# Tuning a minibinder against an arginine decarboxylase

A tyrosine on one strand of arginine decarboxylase from Halobacteriales meets the tail end of our 76-residue minibinder. The structures and binding changes here all come from a computer's assessment of predicted interfaces, and none is measured.

Target sequence: MGQIRIVWGTGTGPTELAAYDAALRDANVHNYNLIPLSSVIPPEVPIKEVGSAPDLGTHGSGLYVVEASETATTGTVAATLAWARSTSGYGIFYEAAGNSSAEQITSHALTGINHGIAQRDNEFASPVTQSKQLDVEQTGDTAGAVVVLAVYGEGIDLIQNNS

Starting binder: MVEVRRAGDRVAIVDEGSGELLVVVEREEDGRVFPLLSKAMDGRTDDLVRAVLEAAREEFRDDPEALRAVEEYVRF

This is the structural model for those sequences.
């Protein structure tokens, strides 16, 4: 595992999928197979906000992620990751995204993570957030996308189901 | 039900019906053990948790650090 890297990107394109691919490219994670995780943070693993993470291993490898992302053809898109670590070392992420401002999406993420904290007996530090937004009309392109990812470790060989 | 798969130094507990990964157990370079919980575990039922823990107890019967880590992580 080594560390958890928080990366982020924005992208535009002629379709929402193209914009999403461009947003992943902006974070340098577009050539991997993303494997979605539950939002639990293991103890003693540092979290580093790096924005972009080139050289995570062989392209086509899997990346374990917690992902906040959104695409749209109009308005503002935003994505936020919130996270908090308990005094025991375990922690949680909360991902939020939508077709609204980063301020609104971050408020939603904080509401959600504080609910998650309240469901646990542990004491937690105050949540930290990272967010991105993109105003699609100001891009000059048909679609826009934002991503914020927590990437756990580096690229791994995929475990096959029945090869 | 669940099954266990192995690839190098990684062990995965997999949903037999869907083929989805549920828990992946890796050992770090410094010797620490970290389970990774798939997003498929977000809707976990008591029956699924029990099946995962039974598989972990069998697989890690000789590795109490790994077993403890899985139990703690799945329950957090």
């Amino acid at each position: 595992m080594g560390q958890i890297r928080i990366v982020w990107g924005t992208g535009t394109g002629p379709t929402e999928l193209a914009a999403y691919d461009a947003a992943l490219r902006d974070a340098n994670v577009h050539n991997y197979n993303l494997i979605p995780l539950s939002s639990v943070i293991p103890p003693e693993v540092p979290i580093k906000e790096v924005g972009s993470a080139p050289d995570l291993g062989t392209h086509g490898s899997g990346l374990y992620v917690v992902e906040a992302s959104e695409t749209a053809t109009t308005g503002t898109v935003a994505a936020t990751l919130a996270w908090a670590r308990s005094t025991s070392g375990y922690g949680i992420f909360y991902e939020a995204a939508g077709n609204s401002s980063a301020e609104q999406i971050t408020s939603h993420a904080l509401t959600g993570i504080n609910h998650g904290i309240a469901q646990r007996d542990n004491e937690f530090a105050s949540p930290v957030t990272q967010s991105k937004q993109l105003d699609v009309e100001q891009t000059g392109d048909t679609a826009g996308a934002v991503v914020v990812l927590a990437v756990y470790g580096e690229g791994i060989d995929l475990i096959q189901n029945n090869s | 039900m669940v099954e266990v798969r192995r690839a190098g130094d990684r062990v995965a507990i997999v949903d037999e019906g869907s083929g989805e990964l549920l828990v992946v157990v890796e050992r770090e370079e410094d010797g620490r053990v970290f389970p990774l919980l798939s997003k498929a575990m977000d809707g976990r039922t008591d029956d699924l948790v029990r099946a995962v823990l039974e598989a972990a107890r069998e697989e890690f019967r000789d590795d109490p650090e790994a077993l403890r880590a899985v139990e703690e992580y799945v329950r957090f």

Each round mutates the current lead, initially the starting binder. Only improvements carry forward.

## Round 1: Phe76→Tyr

Problem: The binder's final residue, Phe76, nestles among target Val40, Tyr90, Gly91, Ile92, Arg120 and Phe124. If we make Phe76→Tyr, do we lose affinity?

Solution: Yes, predicted affinity falls. No reliable pose emerges, but this largely greasy pocket may not welcome a hydroxyl.

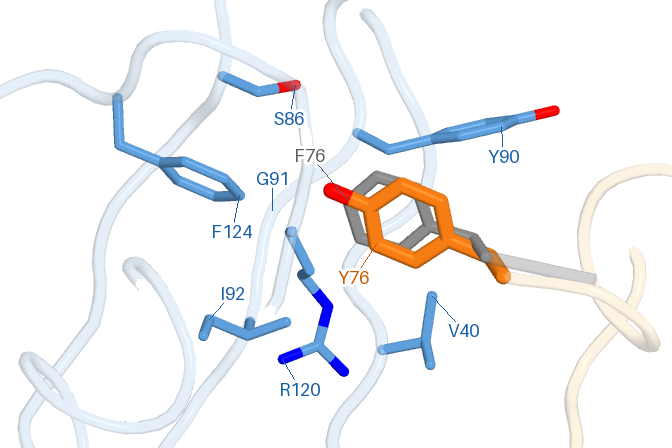
Phe76→Tyr (old side chain gray, new orange) with target Val40, Tyr90, Ile92 and Phe124 (blue). Here and below, any dashes link polar atoms that lie close in one sampled model; the text goes by what most predictions agree on, which may be fewer bonds.

## Round 2: Arg32→Tyr

Problem: Binder Arg32 grazes target Pro43, Glu44 and Val45. How would you rate Arg32→Tyr?

Solution: Neutral, most likely, for predicted binding. Tyrosine hydrogen-bonds to the target's Pro43 backbone and rests on Val45, but binder Glu28 and Leu36 lose contacts with target Met1, perhaps cancelling the gain.

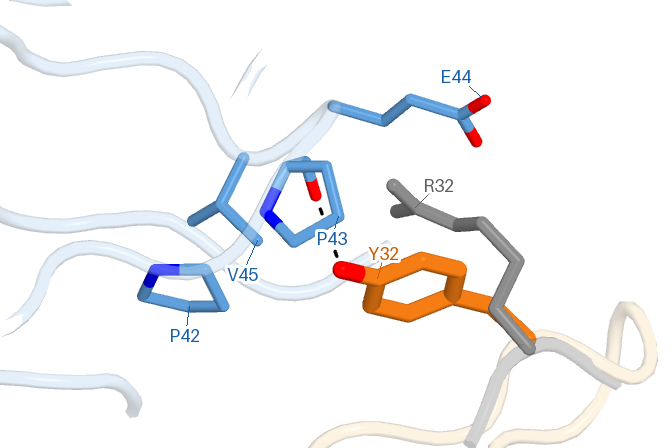
Arg32→Tyr with target Pro43, Glu44 and Val45.

## Round 3: Leu36→Tyr

Problem: Binder strand residue Leu36 lies against target Met1, Leu37 and Tyr64. What verdict would you give Leu36→Tyr?

Solution: Unfavourable; predicted binding goes down. The pose is uncertain, though a long, hydroxyl-tipped ring may crowd this hydrophobic patch.

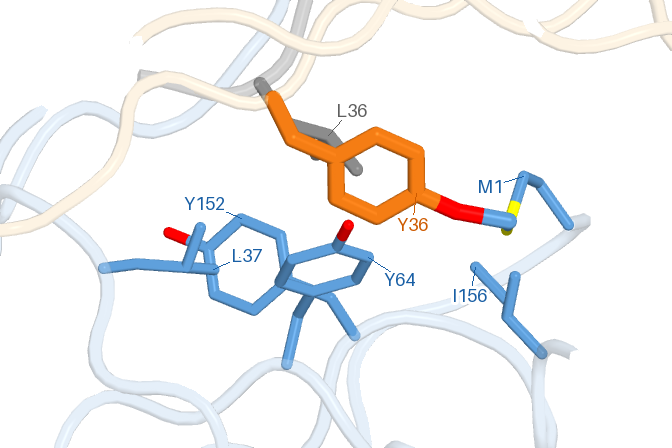
Leu36→Tyr with target Met1, Leu37 and Tyr64.

## Round 4: Glu26→Pro

Problem: Binder strand residue Glu26 brushes target Met1, Tyr64 and Ile156. Does Glu26→Pro cost affinity?

Solution: Yes, computed affinity drops, with no dependable pose. Proline lacks a backbone NH and may disrupt the binder's sheet.

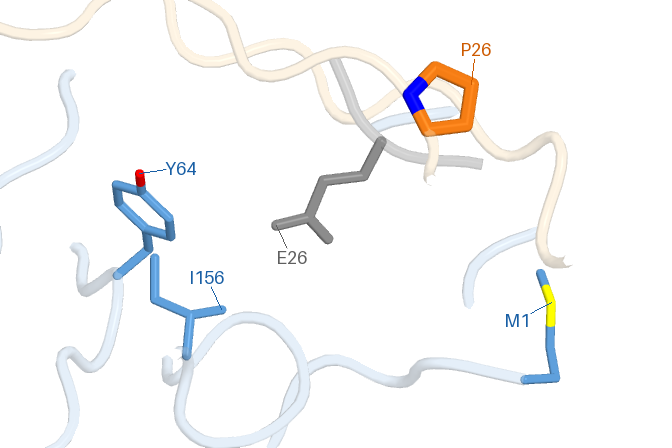
Glu26→Pro with target Met1, Tyr64 and Ile156.

## Round 5: Asp42→Ser

Problem: Asp42, on the binder's first helix, hydrogen-bonds to target Ser38. How does Asp42→Ser rate?

Solution: Harmful, most likely, to modelled binding. The pose is unresolved, but a short, uncharged serine may be a poorer partner for the target's hydroxyl.

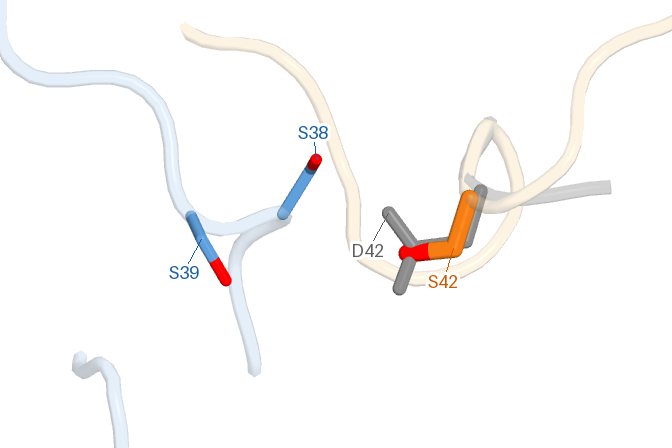
Asp42→Ser with target Ser38 and Ser39.

## Round 6: Lys39→Tyr

Problem: Binder Lys39 forms a salt bridge with target Glu95, lies along Pro36 and Leu37, and shares a backbone hydrogen bond with Pro36. Your verdict on Lys39→Tyr?

Solution: Unfavourable; expected binding declines, and the model finds no convincing pose. Tyrosine has no positive charge to offer Glu95, a plausible cause.

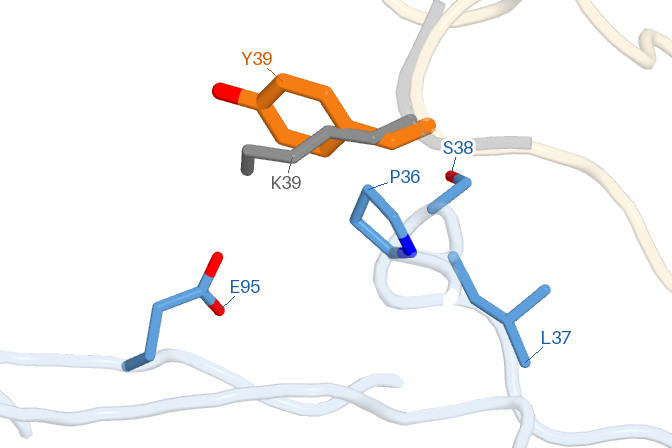
Lys39→Tyr with target Pro36, Leu37 and Glu95.

## Round 7: Arg5→Gln

Problem: Arg5, on the binder's first strand, leans on target Asn161. If we make Arg5→Gln, do we lose affinity?

Solution: No, predicted affinity is kept. Glutamine only skims target Ile159 and Asn161, and binder Ala7 leaves Ile159. Arginine's charge appears dispensable here.

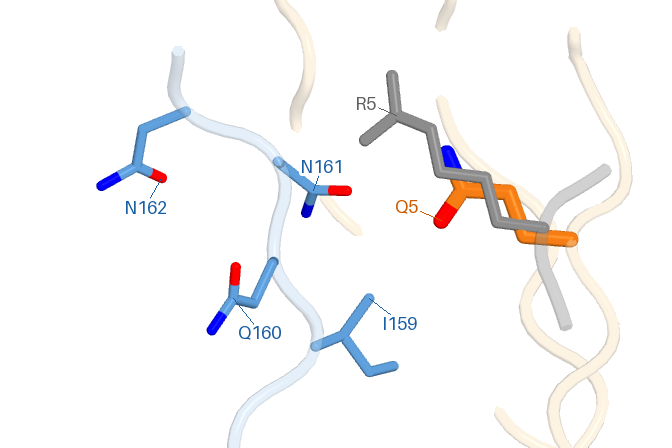
Arg5→Gln with target Ile159 and Asn161.

## Round 8: Arg32→Leu

Problem: Binder Arg32 still sits loosely by target Pro43, Glu44 and Val45. How would you rate Arg32→Leu?

Solution: Probably harmful: computed binding weakens, without a trustworthy pose. Arginine and tyrosine both have polar tips, so this edge may disfavour a purely greasy group.

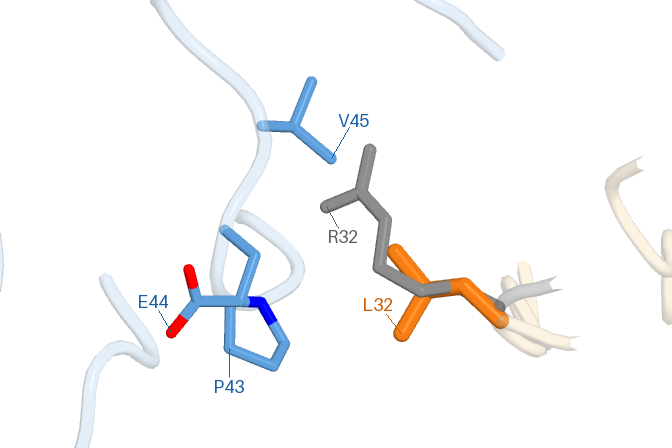
Arg32→Leu with target Pro43, Glu44 and Val45.

## Round 9: Phe76→Thr

Problem: Binder Phe76 occupies the pocket by target Ile92 and Phe124, its backbone hydrogen-bonded to Arg120. What verdict does Phe76→Thr earn?

Solution: Unfavourable; predicted binding goes down and the pose is unclear. Threonine is probably too small and polar. Together with tyrosine's result, this suggests a pocket suited to a plain aromatic ring.

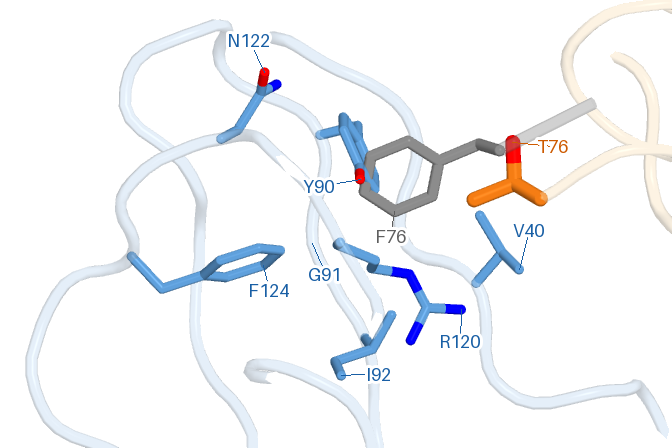
Phe76→Thr with target Tyr90, Ile92, Arg120 and Phe124.

## Round 10: Glu72→Asp

Problem: Glu72, on the binder's last helix, rests against target Tyr90 and hydrogen-bonds to it. Does Glu72→Asp sacrifice affinity?

Solution: No, modelled affinity holds, though an unreliable pose leaves doubt. Aspartate keeps the carboxylate, but whether it reaches Tyr90 is unknown.

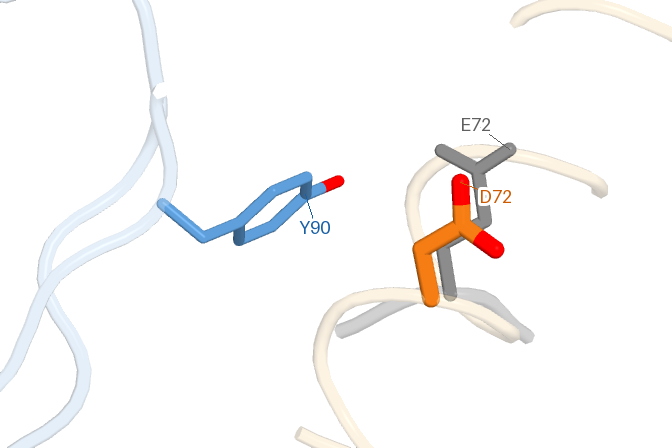
Glu72→Asp with target Tyr90.

## Round 11: Ser38→Gly

Problem: The binder's Ser38, in a loop, lightly contacts target Pro36, Leu37 and Ser38. How does Ser38→Gly rate?

Solution: Beneficial, most likely: predicted binding improves, and Gly38 joins the current lead. The contacts are unchanged and don't explain why. Glycine may ease the turn between binder Leu37 and Lys39, both backbone-bonded to the target.

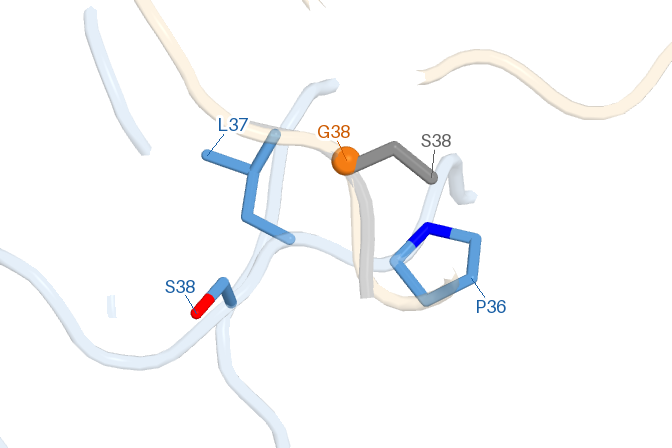
Ser38→Gly with target Pro36, Leu37 and Ser38.

## Round 12: Lys39→Phe

Problem: Binder Lys39 still pairs with target Glu95 and lies along Pro36 and Leu37. Your verdict on Lys39→Phe?

Solution: Very unfavourable; computed binding drops sharply, with no credible pose. Both rings tried here remove the charge and add width, and either change could be responsible.

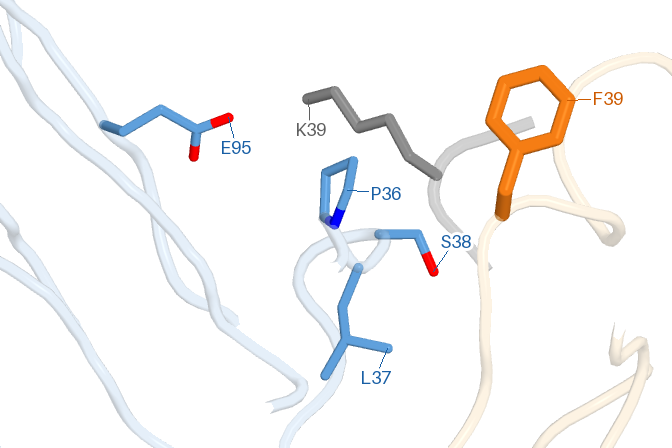
Lys39→Phe with target Pro36, Leu37 and Glu95.

## Round 13: Tyr73→Ile

Problem: Binder Tyr73, on the last helix, contacts target Val40, Pro42 and Tyr90 and hydrogen-bonds to Val40's backbone. If we make Tyr73→Ile, do we lose affinity?

Solution: No, predicted affinity rises greatly, and Ile73 enters the current lead. Isoleucine keeps only the packing against Val40 and Tyr90. Elsewhere, binder Glu3 hydrogen-bonds to target Asn161, binder Arg5 meets target Ile159, and binder Leu21 reaches target Tyr64. Binder Phe34 and Asp42 stop packing against target Pro42 and Ser38, respectively. The smaller side chain may let the whole binder settle better.

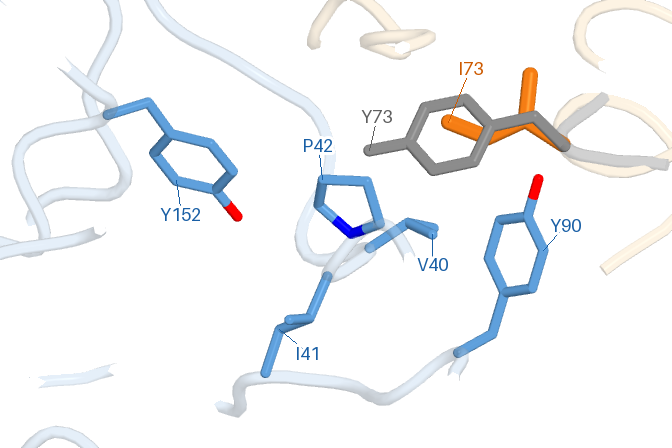
Tyr73→Ile with target Val40, Pro42 and Tyr90.

## Round 14: Ala69→Gly

Problem: Binder helix residue Ala69 just reaches target Tyr90. How would you rate Ala69→Gly?

Solution: Neutral, most likely, for expected binding. Glycine stays equally peripheral, and distant changes may balance out: at target Tyr64, for instance, binder Glu26 gains a hydrogen bond while binder Leu21 loses contact.

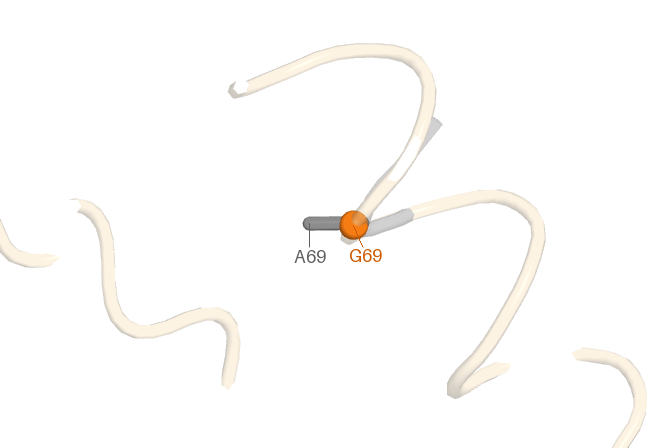
Ala69→Gly, with no target residue near enough to draw.

## Round 15: Arg5→Tyr

Problem: Binder Arg5 now lies along target Ile159, Gln160 and Asn161. What verdict would you give Arg5→Tyr?

Solution: Strongly unfavourable; predicted binding plunges. Tyrosine retains only Ile159, and the hydrogen bonds from binder Glu3 and Asp42 to target Asn161 and Ser38 disappear. Since glutamine was tolerated in an earlier lead, the stiff ring seems a likelier culprit than the missing charge.

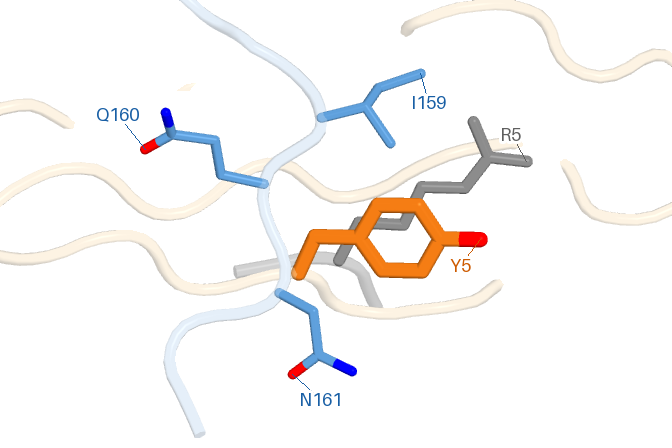
Arg5→Tyr with target Ile159, Gln160 and Asn161.

## Round 16: Glu26→Trp

Problem: Binder Glu26 now merely grazes target Met1. Does Glu26→Trp cost affinity?

Solution: No, the model predicts a gain, and Trp26 joins the current lead. Its indole spans target Met1, Tyr64 and Ile156. Binder Arg10 also hydrogen-bonds to Tyr64, and binder Glu28 settles against Met1. Tryptophan probably covers an underused hydrophobic surface while, unlike proline, preserving the strand.

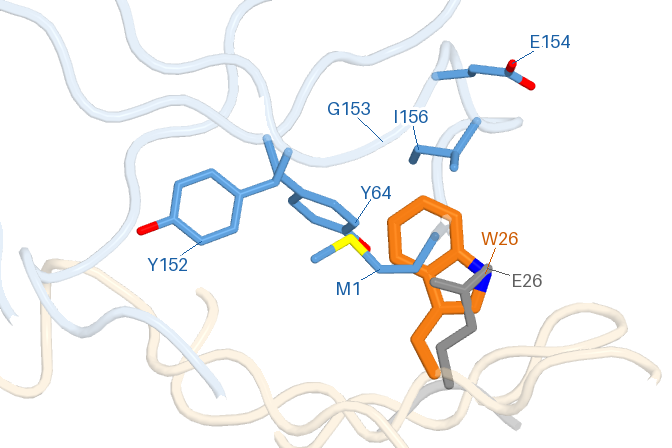
Glu26→Trp with target Met1, Tyr64 and Ile156.

## Round 17: Glu72→Pro

Problem: Binder Glu72 still touches and hydrogen-bonds to target Tyr90. How does Glu72→Pro rate?

Solution: Harmful, most likely, to computed binding. Proline touches Tyr90 without the hydrogen bond, while binder Pro35 and Phe76 lose contact with target Tyr90 and Gly91, respectively. Unlike aspartate, it removes the carboxylate and may distort the helix.

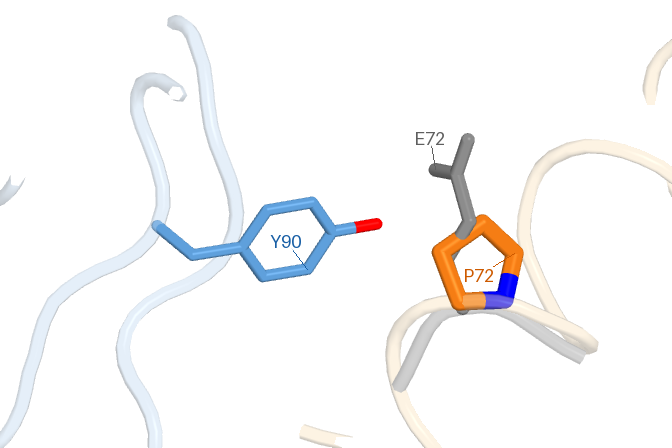
Glu72→Pro with target Tyr90.

## What this target wants

The best design carries Ser38→Gly + Tyr73→Ile + Glu26→Trp. Its predicted binding is far better than the starting binder's, and its interface is modelled with confidence.

Final binder: MVEVRRAGDRVAIVDEGSGELLVVVWREEDGRVFPLLGKAMDGRTDDLVRAVLEAAREEFRDDPEALRAVEEIVRF

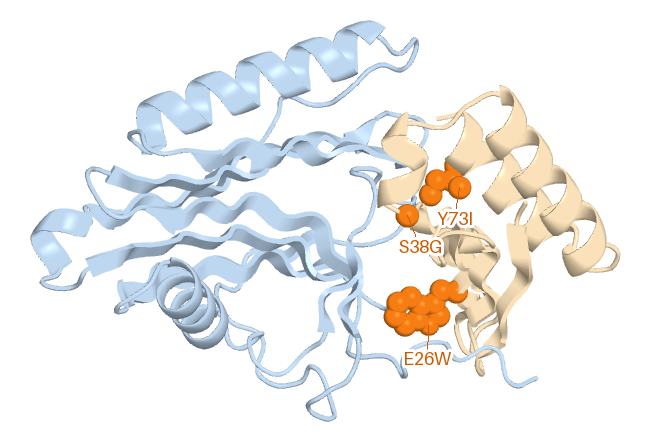
The final complex, with the target pale blue, the binder pale orange and mutated side chains as orange spheres.

Around target Tyr90, the predictions favour phenylalanine at binder position 76, a compact hydrophobe at 73 and a carboxylate at 72. The target's Met1, Tyr64 and Ile156 patch suits tryptophan at binder position 26, with leucine nearby at 36.

Along target Pro36 to Ser38, the modelled binder relies on backbone hydrogen bonds from its Leu37 and Lys39. Here the predictions prefer glycine at binder position 38, aspartate at 42, and lysine at 39 to pair with target Glu95. Binder position 5 appears to suit a flexible polar side chain.

The predictions argue against aromatic rings at binder positions 5 and 39, tyrosine at 36, tyrosine or threonine at 76, leucine at 32, serine at 42, and proline at 26 or 72.